The target was a bacterial thioredoxin family protein, or possibly one domain of it, and the binder was an antibody Fv.

Target sequence: MEIKVCGPGCAKCHEAERIVHEAIAESGVQATVEKVTDFNEIAKLGVFSTPAIIIDGQAKCVGKVPSKKDVLGWLK

Starting Fv: VH: QVQLVQSGAEVKKPGSSVKVSCKASGGSFRRTNISWVRQAPGQGLEWMGGIILIVDEANYAQKFQGRVTITADESTSTAYMELSSLRSEDTAVYYCARNGDGIFGLAFWGQGTLVTVSS VL: DIQMTQSPSSLSASVGDRVTITCRASQSVHKFLNWYQQKPGKAPKLLIYAADRLQSGVPSRFSGSGSGTDFTLTISSLQPEDFATYYCQQHQDGISTFGQGTKVEIK

Folding the sequences together gives this model.
Amino acid sequence: MEIKVCGPGCAKCHEAERIVHEAIAESGVQATVEKVTDFNEIAKLGVFSTPAIIIDGQAKCVGKVPSKKDVLGWLK
Amino acid sequence: QVQLVQSGAEVKKPGSSVKVSCKASGGSFRRTNISWVRQAPGQGLEWMGGIILIVDEANYAQKFQGRVTITADESTSTAYMELSSLRSEDTAVYYCARNGDGIFGLAFWGQGTLVTVSS
Amino acid sequence: DIQMTQSPSSLSASVGDRVTITCRASQSVHKFLNWYQQKPGKAPKLLIYAADRLQSGVPSRFSGSGSGTDFTLTISSLQPEDFATYYCQQHQDGISTFGQGTKVEIK
């Protein structure tokens, strides 16, 4: 499972990244987490607001911090 | 080419609702953000809300929370904005707009829909 | 919502002048900042996106700079067709905001 956490390093982006890592640890799912901060790379993913969470190429959350419950649901 | 065509002008009474449509053609509908922006006579641009189609999520400016509803129908490539409890100060031109493909800005704008609220 | 403050609200300039318009955000929007031109009776036109990228078909006399909270639109040599109202817009998170606009008038 490949997870991308997109954002240029704002406070919400850091919070989103922290929640993703907590959910991975809680679920025990094998996942790689990539932090995407480069403006050009974010736009290529079709994301126009941050933070954004992309799991296996599918956008799950854009422009807000997800709840841990939401992330746990996406990891299943 | 991308075009956004909006429904026609409307005259409404205070307390009623209006629903404006925005039909998109050309380009990918699902991979876009659609914004609704209004402009009262002689005033600036005011973002009301938008829908992020790739996650089917609408967001609203605080001023309009509870009065505006933004939806989309992917099968017809049409976005909708409904504004309820209309007052005279809601008289404005209402625009839909979307981002360009891979472009962060609102590159494509509808022609605008004049909504007039009067007794 | 993030507040966007443009300065000045209006200005008068002559053809050939260098014109600078600023936009300040109440909190960082990084580079999620766009500039638009609007002429009376018309929809806005995108000029600059991502703070400093020129939209296709926009003359090179337009440029943008800045990141975070402070942004500038520059017209290096004002032309007759540039008399219009200019708006900045942030879209850092799912809630967007326009500045109040800057009217550029011919002197």

The site on the target took in the loop P8–C10, helical K12, a helix running from F39 to L45, the loop G46–T50, and the strand A59–V62 with G63 and K64 just beyond. Binder residues carry HC or LC for heavy or light chain, numbered sequentially along each. All structures and binding effects here came from computation, not from measurement.

Trial 1 was LC F32V+Q92Y. LC F32, in CDR-L1, had rested against target P8, F39 and T50, while LC Q92, in CDR-L3, had hydrogen-bonded to T50, including backbone to backbone. Carrying these swaps, the binder formed a weaker predicted interaction than the parent sequence, the best design so far. LC Y92 reached target P8 and F39 and kept a backbone bond to T50, but LC V32 touched only F39. Contacts from LC H30, K31 and R53 to target C10, F39 and N40, respectively, also disappeared, suggesting that the pair unsettled this whole patch.

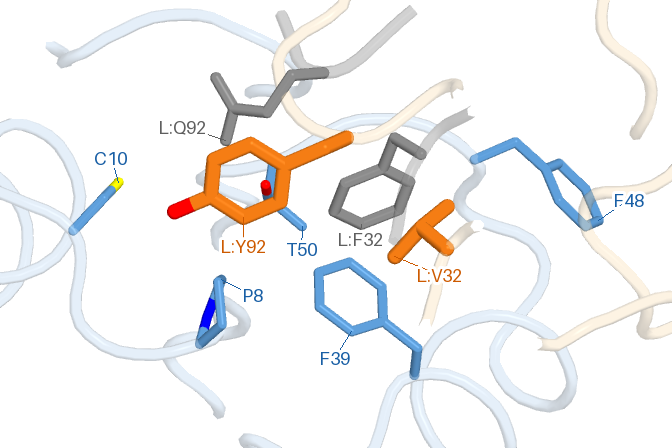
LC F32V+Q92Y beside target P8, C10, F39, F48 and T50, with old side chains in gray, new ones in orange and target residues in blue. These views use one predicted model apiece and draw its polar contacts as dashes; some don't hold up in repeat predictions, and the text doesn't count them.

Trial 2 evaluated HC R31T in CDR-H1, where the arginine had grazed target L45, G46 and F48. The result was a looser predicted binder than the parent sequence. Threonine only brushed F48. The arginine's reach toward the end of the target helix may have mattered, though such faint contacts explained little.

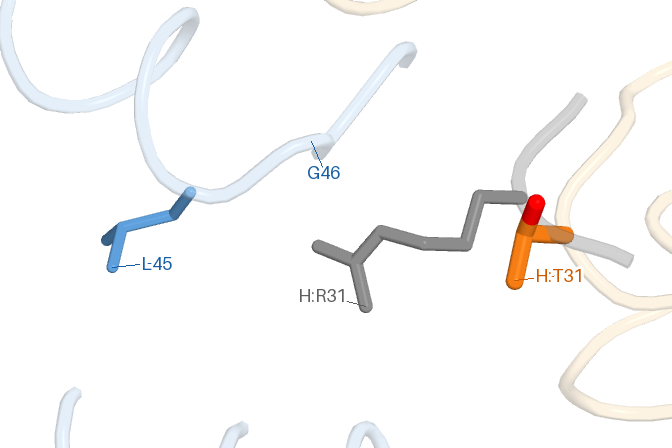
HC R31T with target L45 and G46.

Trial 3 was LC F32Y+Q92E, again replacing the ring against target P8, F39 and T50 and the glutamine bonded to T50. Following these swaps, predicted binding was reduced. The complex could not be modelled reliably, so the new contacts were unknown. A hydroxyl or a charge may have been costly to bury there.

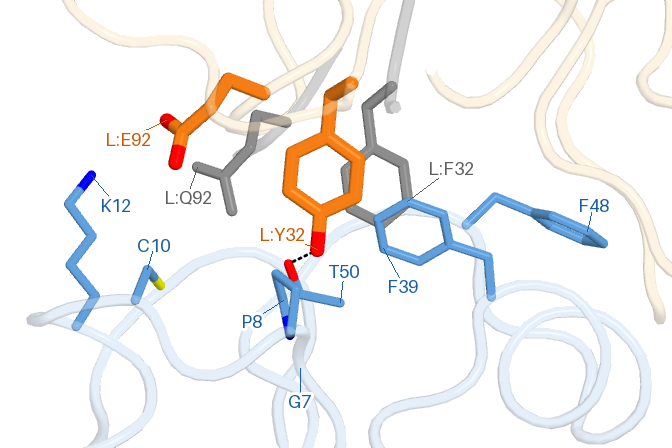
LC F32Y+Q92E among target P8, C10, K12, F39, F48 and T50.

Trial 4 was LC D93A, at a CDR-L3 aspartate that had formed a salt bridge with target K12. In simulations of the complex, the variant was predicted to bind far less favorably than the parent sequence. No dependable binding geometry emerged. Alanine cannot pair with lysine's positive charge, so the salt bridge was probably an important anchor.

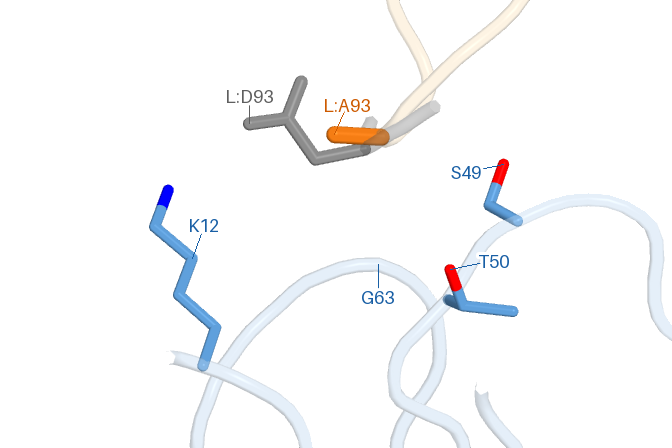
LC D93A near target K12, S49, T50 and G63.

Trial 5 combined HC V55P and LC F32L. HC V55, in CDR-H2, had lain against target A59, K60 and V62, and LC F32 against P8, F39 and T50. The predicted affinity, set against the parent sequence, came out far behind. The binder's placement was again uncertain. Proline could have distorted the loop, and leucine lacks a flat aromatic face, but their effects could not be separated.

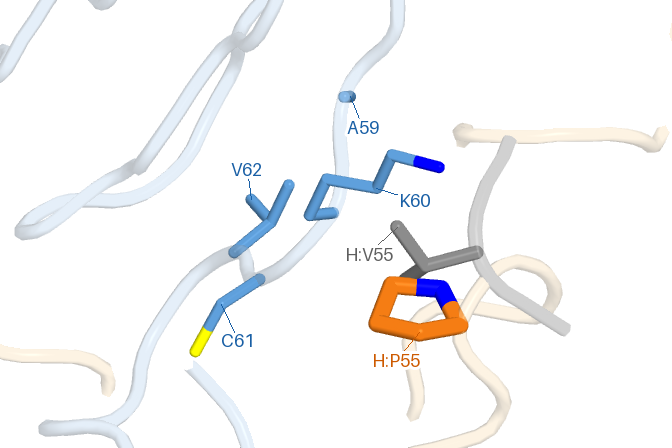
HC V55P beside the target strand A59–V62.

Trial 6 was LC R53Q+D93N. LC R53, in CDR-L2, had hydrogen-bonded to target N40, and LC D93 had paired with K12. With these swaps, the modelled interaction was weaker than that of the parent sequence. LC Q53 made no lasting contact, LC N93 merely skimmed target K12, T50, P51 and G63, and LC Q92 lost its backbone bond to T50. Asparagine has aspartate's shape without its charge, so the result fitted a need for an acid opposite K12, although either swap could have contributed.

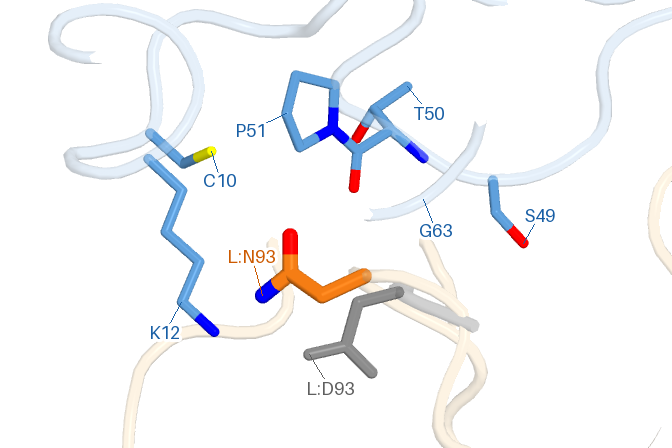
LC D93N with target C10, K12, S49, T50, P51 and G63.

Trial 7 tested HC I52L, at a CDR-H2 residue nestled against target V62. This gave a looser predicted binder than the parent sequence. Leucine still met V62, so the contacts did not explain the loss. Isoleucine's branching near the backbone may have fitted better.

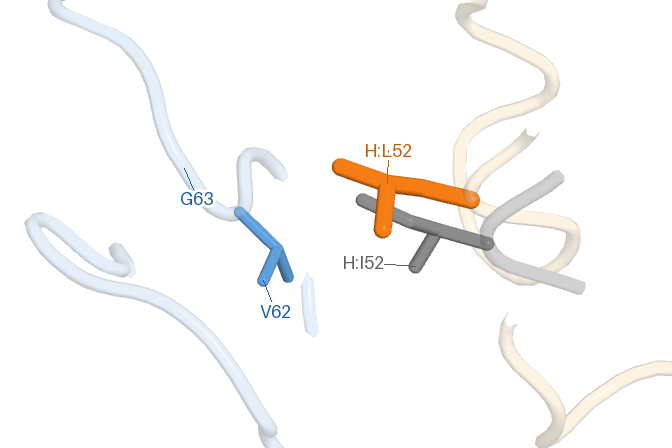
HC I52L next to target V62 and G63.

Trial 8 was HC G102F with LC G94A. The CDR-H3 glycine had hardly reached target A43 and F48, and the CDR-L3 glycine had only skirted S49 and G63. After these swaps, computed binding was enhanced, and the variant became the parent sequence. HC F102 lay against target A43 and K44, while LC A94 settled against G63 and formed a backbone-to-backbone hydrogen bond with it. Both plausibly filled unused space and stiffened their loops, but neither was tested alone.

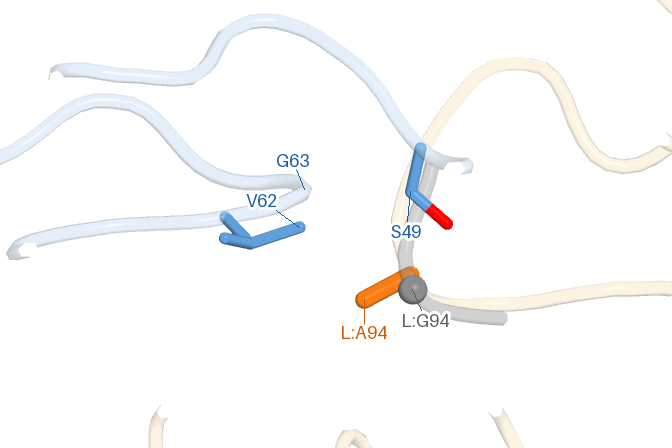
LC G94A with target S49, V62 and G63.

Trial 9 was HC F102I with LC H91K. The phenylalanine had covered target A43 and K44, and the CDR-L3 histidine, in this parent sequence, had only lightly touched F48. In simulations, the variant was predicted to bind less favorably than the parent sequence. HC I102 just grazed target A43 and F48, while LC K91 and HC N33 each gained a hydrogen bond to S49. Those bonds may not have repaid the lost ring packing or the cost of bringing lysine into the interface.

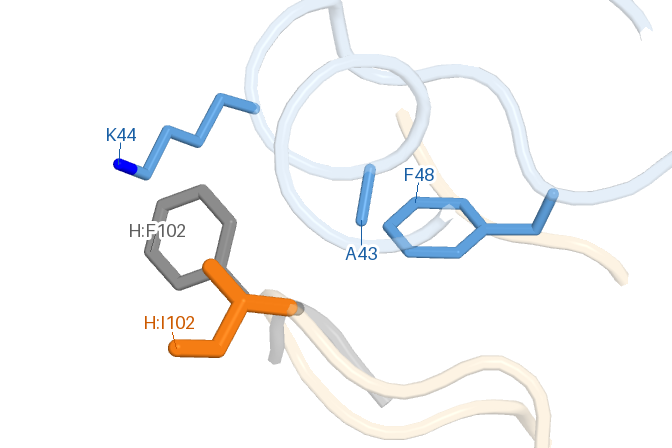
HC F102I near target A43, K44 and F48.

Trial 10 was LC R53K, replacing the arginine bonded to target N40. Its predicted affinity came out about even with the parent sequence, which was retained. Lysine held no persistent contact, suggesting that the N40 bond was worth little, at least while the positive charge remained.

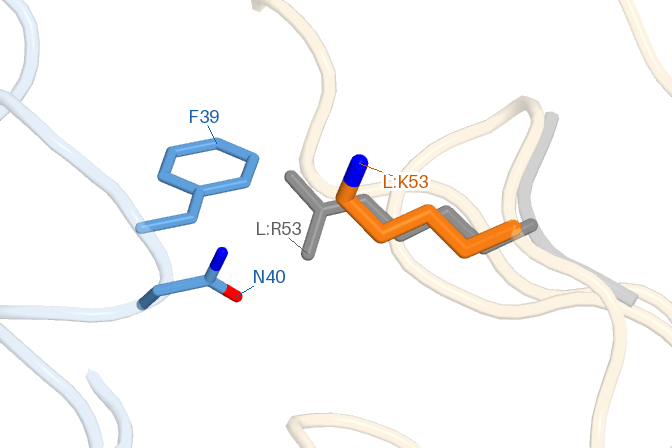
LC R53K with target F39 and N40.

Trial 11 was HC E57D+G100M. HC E57, in CDR-H2, had formed a salt bridge with target K64, and HC G100, in CDR-H3, had brushed F48. Carrying both, the binder formed a predicted interaction that roughly matched that of the parent sequence, and the swaps were not kept. Aspartate preserved the bridge, and methionine still only brushed F48. LC H91 and Q92 gained hydrogen bonds to target S49 and T50, while HC F104 lost touch with I42. The shorter acid apparently sufficed.

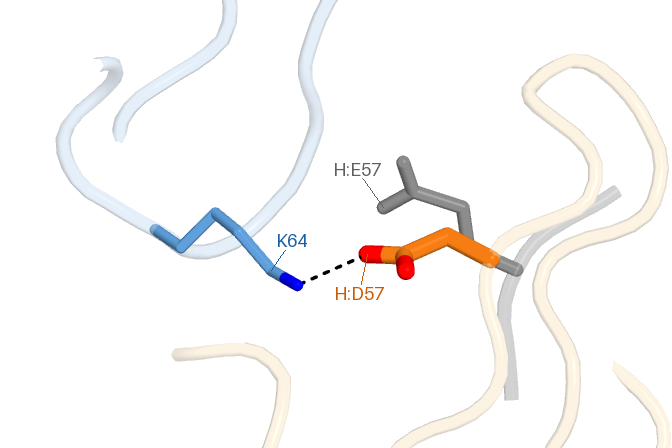
HC E57D opposite target K64.

Trial 12 examined HC R31N with LC D93E. By then HC R31 hydrogen-bonded to the backbone of target K44, and LC D93 still paired with K12. The variant was a looser predicted binder than the parent sequence. LC E93 kept the salt bridge, but HC N31 made only glancing contact with target G46 and F48. Together with trial 2, this suggested that arginine's length or charge was useful, though the longer acid may also have fitted poorly.

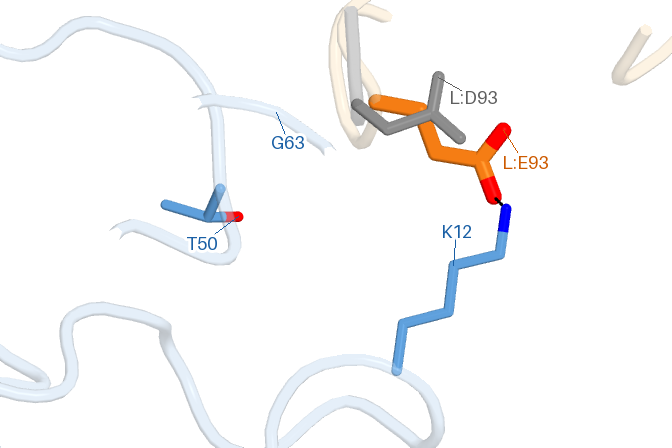
LC D93E with target K12, T50 and G63.

Trial 13 was HC F104Y in CDR-H3, where the ring had sat against target F39, I42, A43 and F48. Following this swap, predicted binding was enhanced, and it was carried forward. Tyrosine kept the packing against F39, A43 and F48 and added hydrogen bonds to the backbone of F39 and A43. HC I54 also gained contact with target V62. The hydroxyl probably helped by finding polar backbone partners beside an otherwise hydrophobic patch.

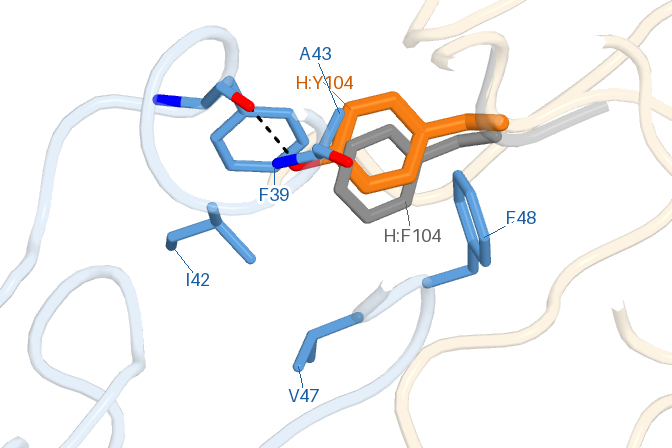
HC F104Y among target F39, I42, A43, V47 and F48.

Trial 14 was HC N33D+A107L. HC N33, in CDR-H1, had scarcely touched target F48, and HC A107, in CDR-H3, had made no consistent contact. In simulations, the variant was predicted to bind more favorably than the parent sequence, and it took that sequence's place. HC D33 now pressed against F48, while HC L107 stayed clear of the target. The closer packing offered one explanation, but leucine could have helped indirectly by supporting its loop.

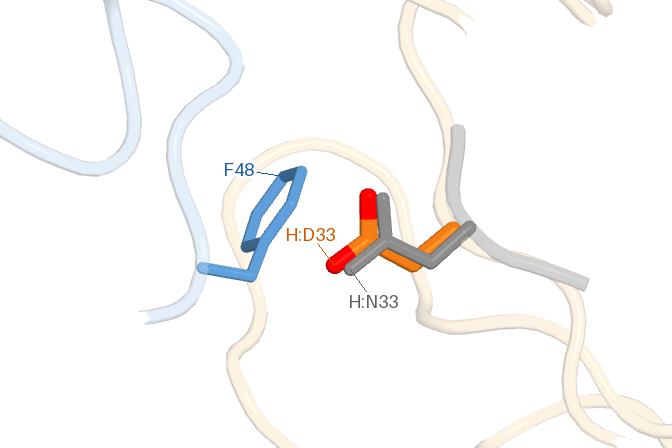
HC N33D beside target F48.

Trial 15 was HC D33S, changing the aspartate that lay against target F48. The predicted affinity came out far behind that of the parent sequence. Serine lost steady contact with the target, probably because it was too short. Asparagine had also made little contact despite matching aspartate in size, so charge may have mattered too, although no salt bridge was seen.

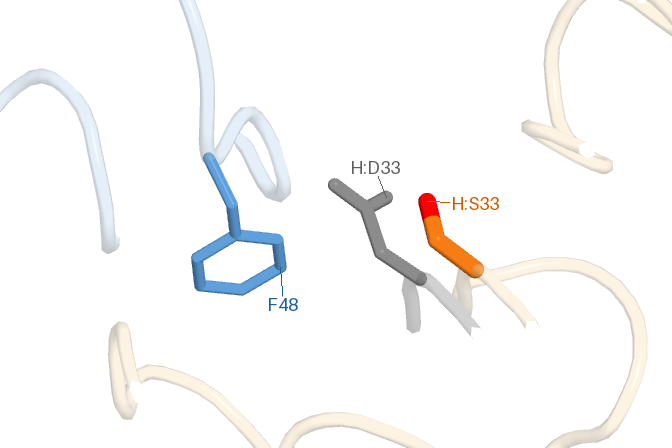
HC D33S with target F48.

The best design overall came from trial 14 and carried HC N33D+G102F+F104Y+A107L and LC G94A. It was predicted to bind far better than the starting Fv, with a confidently modelled interface.

Final Fv: VH: QVQLVQSGAEVKKPGSSVKVSCKASGGSFRRTDISWVRQAPGQGLEWMGGIILIVDEANYAQKFQGRVTITADESTSTAYMELSSLRSEDTAVYYCARNGDFIYGLLFWGQGTLVTVSS VL: DIQMTQSPSSLSASVGDRVTITCRASQSVHKFLNWYQQKPGKAPKLLIYAADRLQSGVPSRFSGSGSGTDFTLTISSLQPEDFATYYCQQHQDAISTFGQGTKVEIK

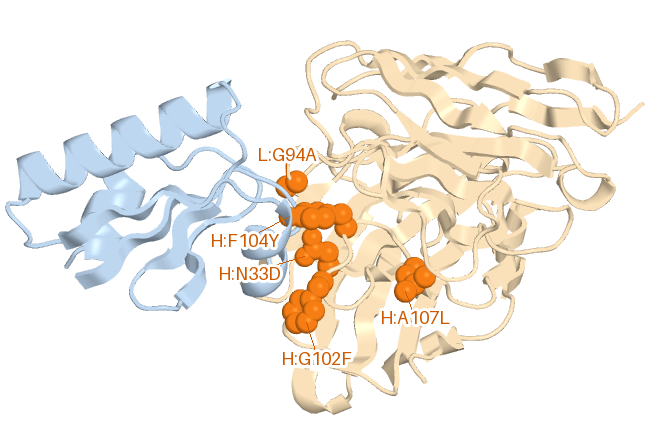
The final complex, with the target in pale blue, the binder in pale orange and side chains that differ from the start as orange spheres.

For this target, the predictions favored aromatic rings over the surface around F39, A43 and F48: tyrosine at HC 104 for packing and backbone hydrogen bonds, and, on evidence from paired swaps, phenylalanine at HC 102 and LC 32. They favored aspartate at HC 33 against target F48 and arginine at HC 31 reaching the backbone of K44 and L45. Each of the target lysines K12 and K64 was met by an acid, aspartate at LC 93 and apparently either acid at HC 57. Branched hydrophobic residues at HC 52, 54 and 55 covered the target strand, while LC Q92 and A94 bonded to the backbone of T50 and G63.

The predictions argued most clearly against alanine at LC 93 and serine at HC 33, and also against threonine at HC 31 and leucine at HC 52. Every pair that replaced LC F32 fared worse, including the one with proline at HC 55.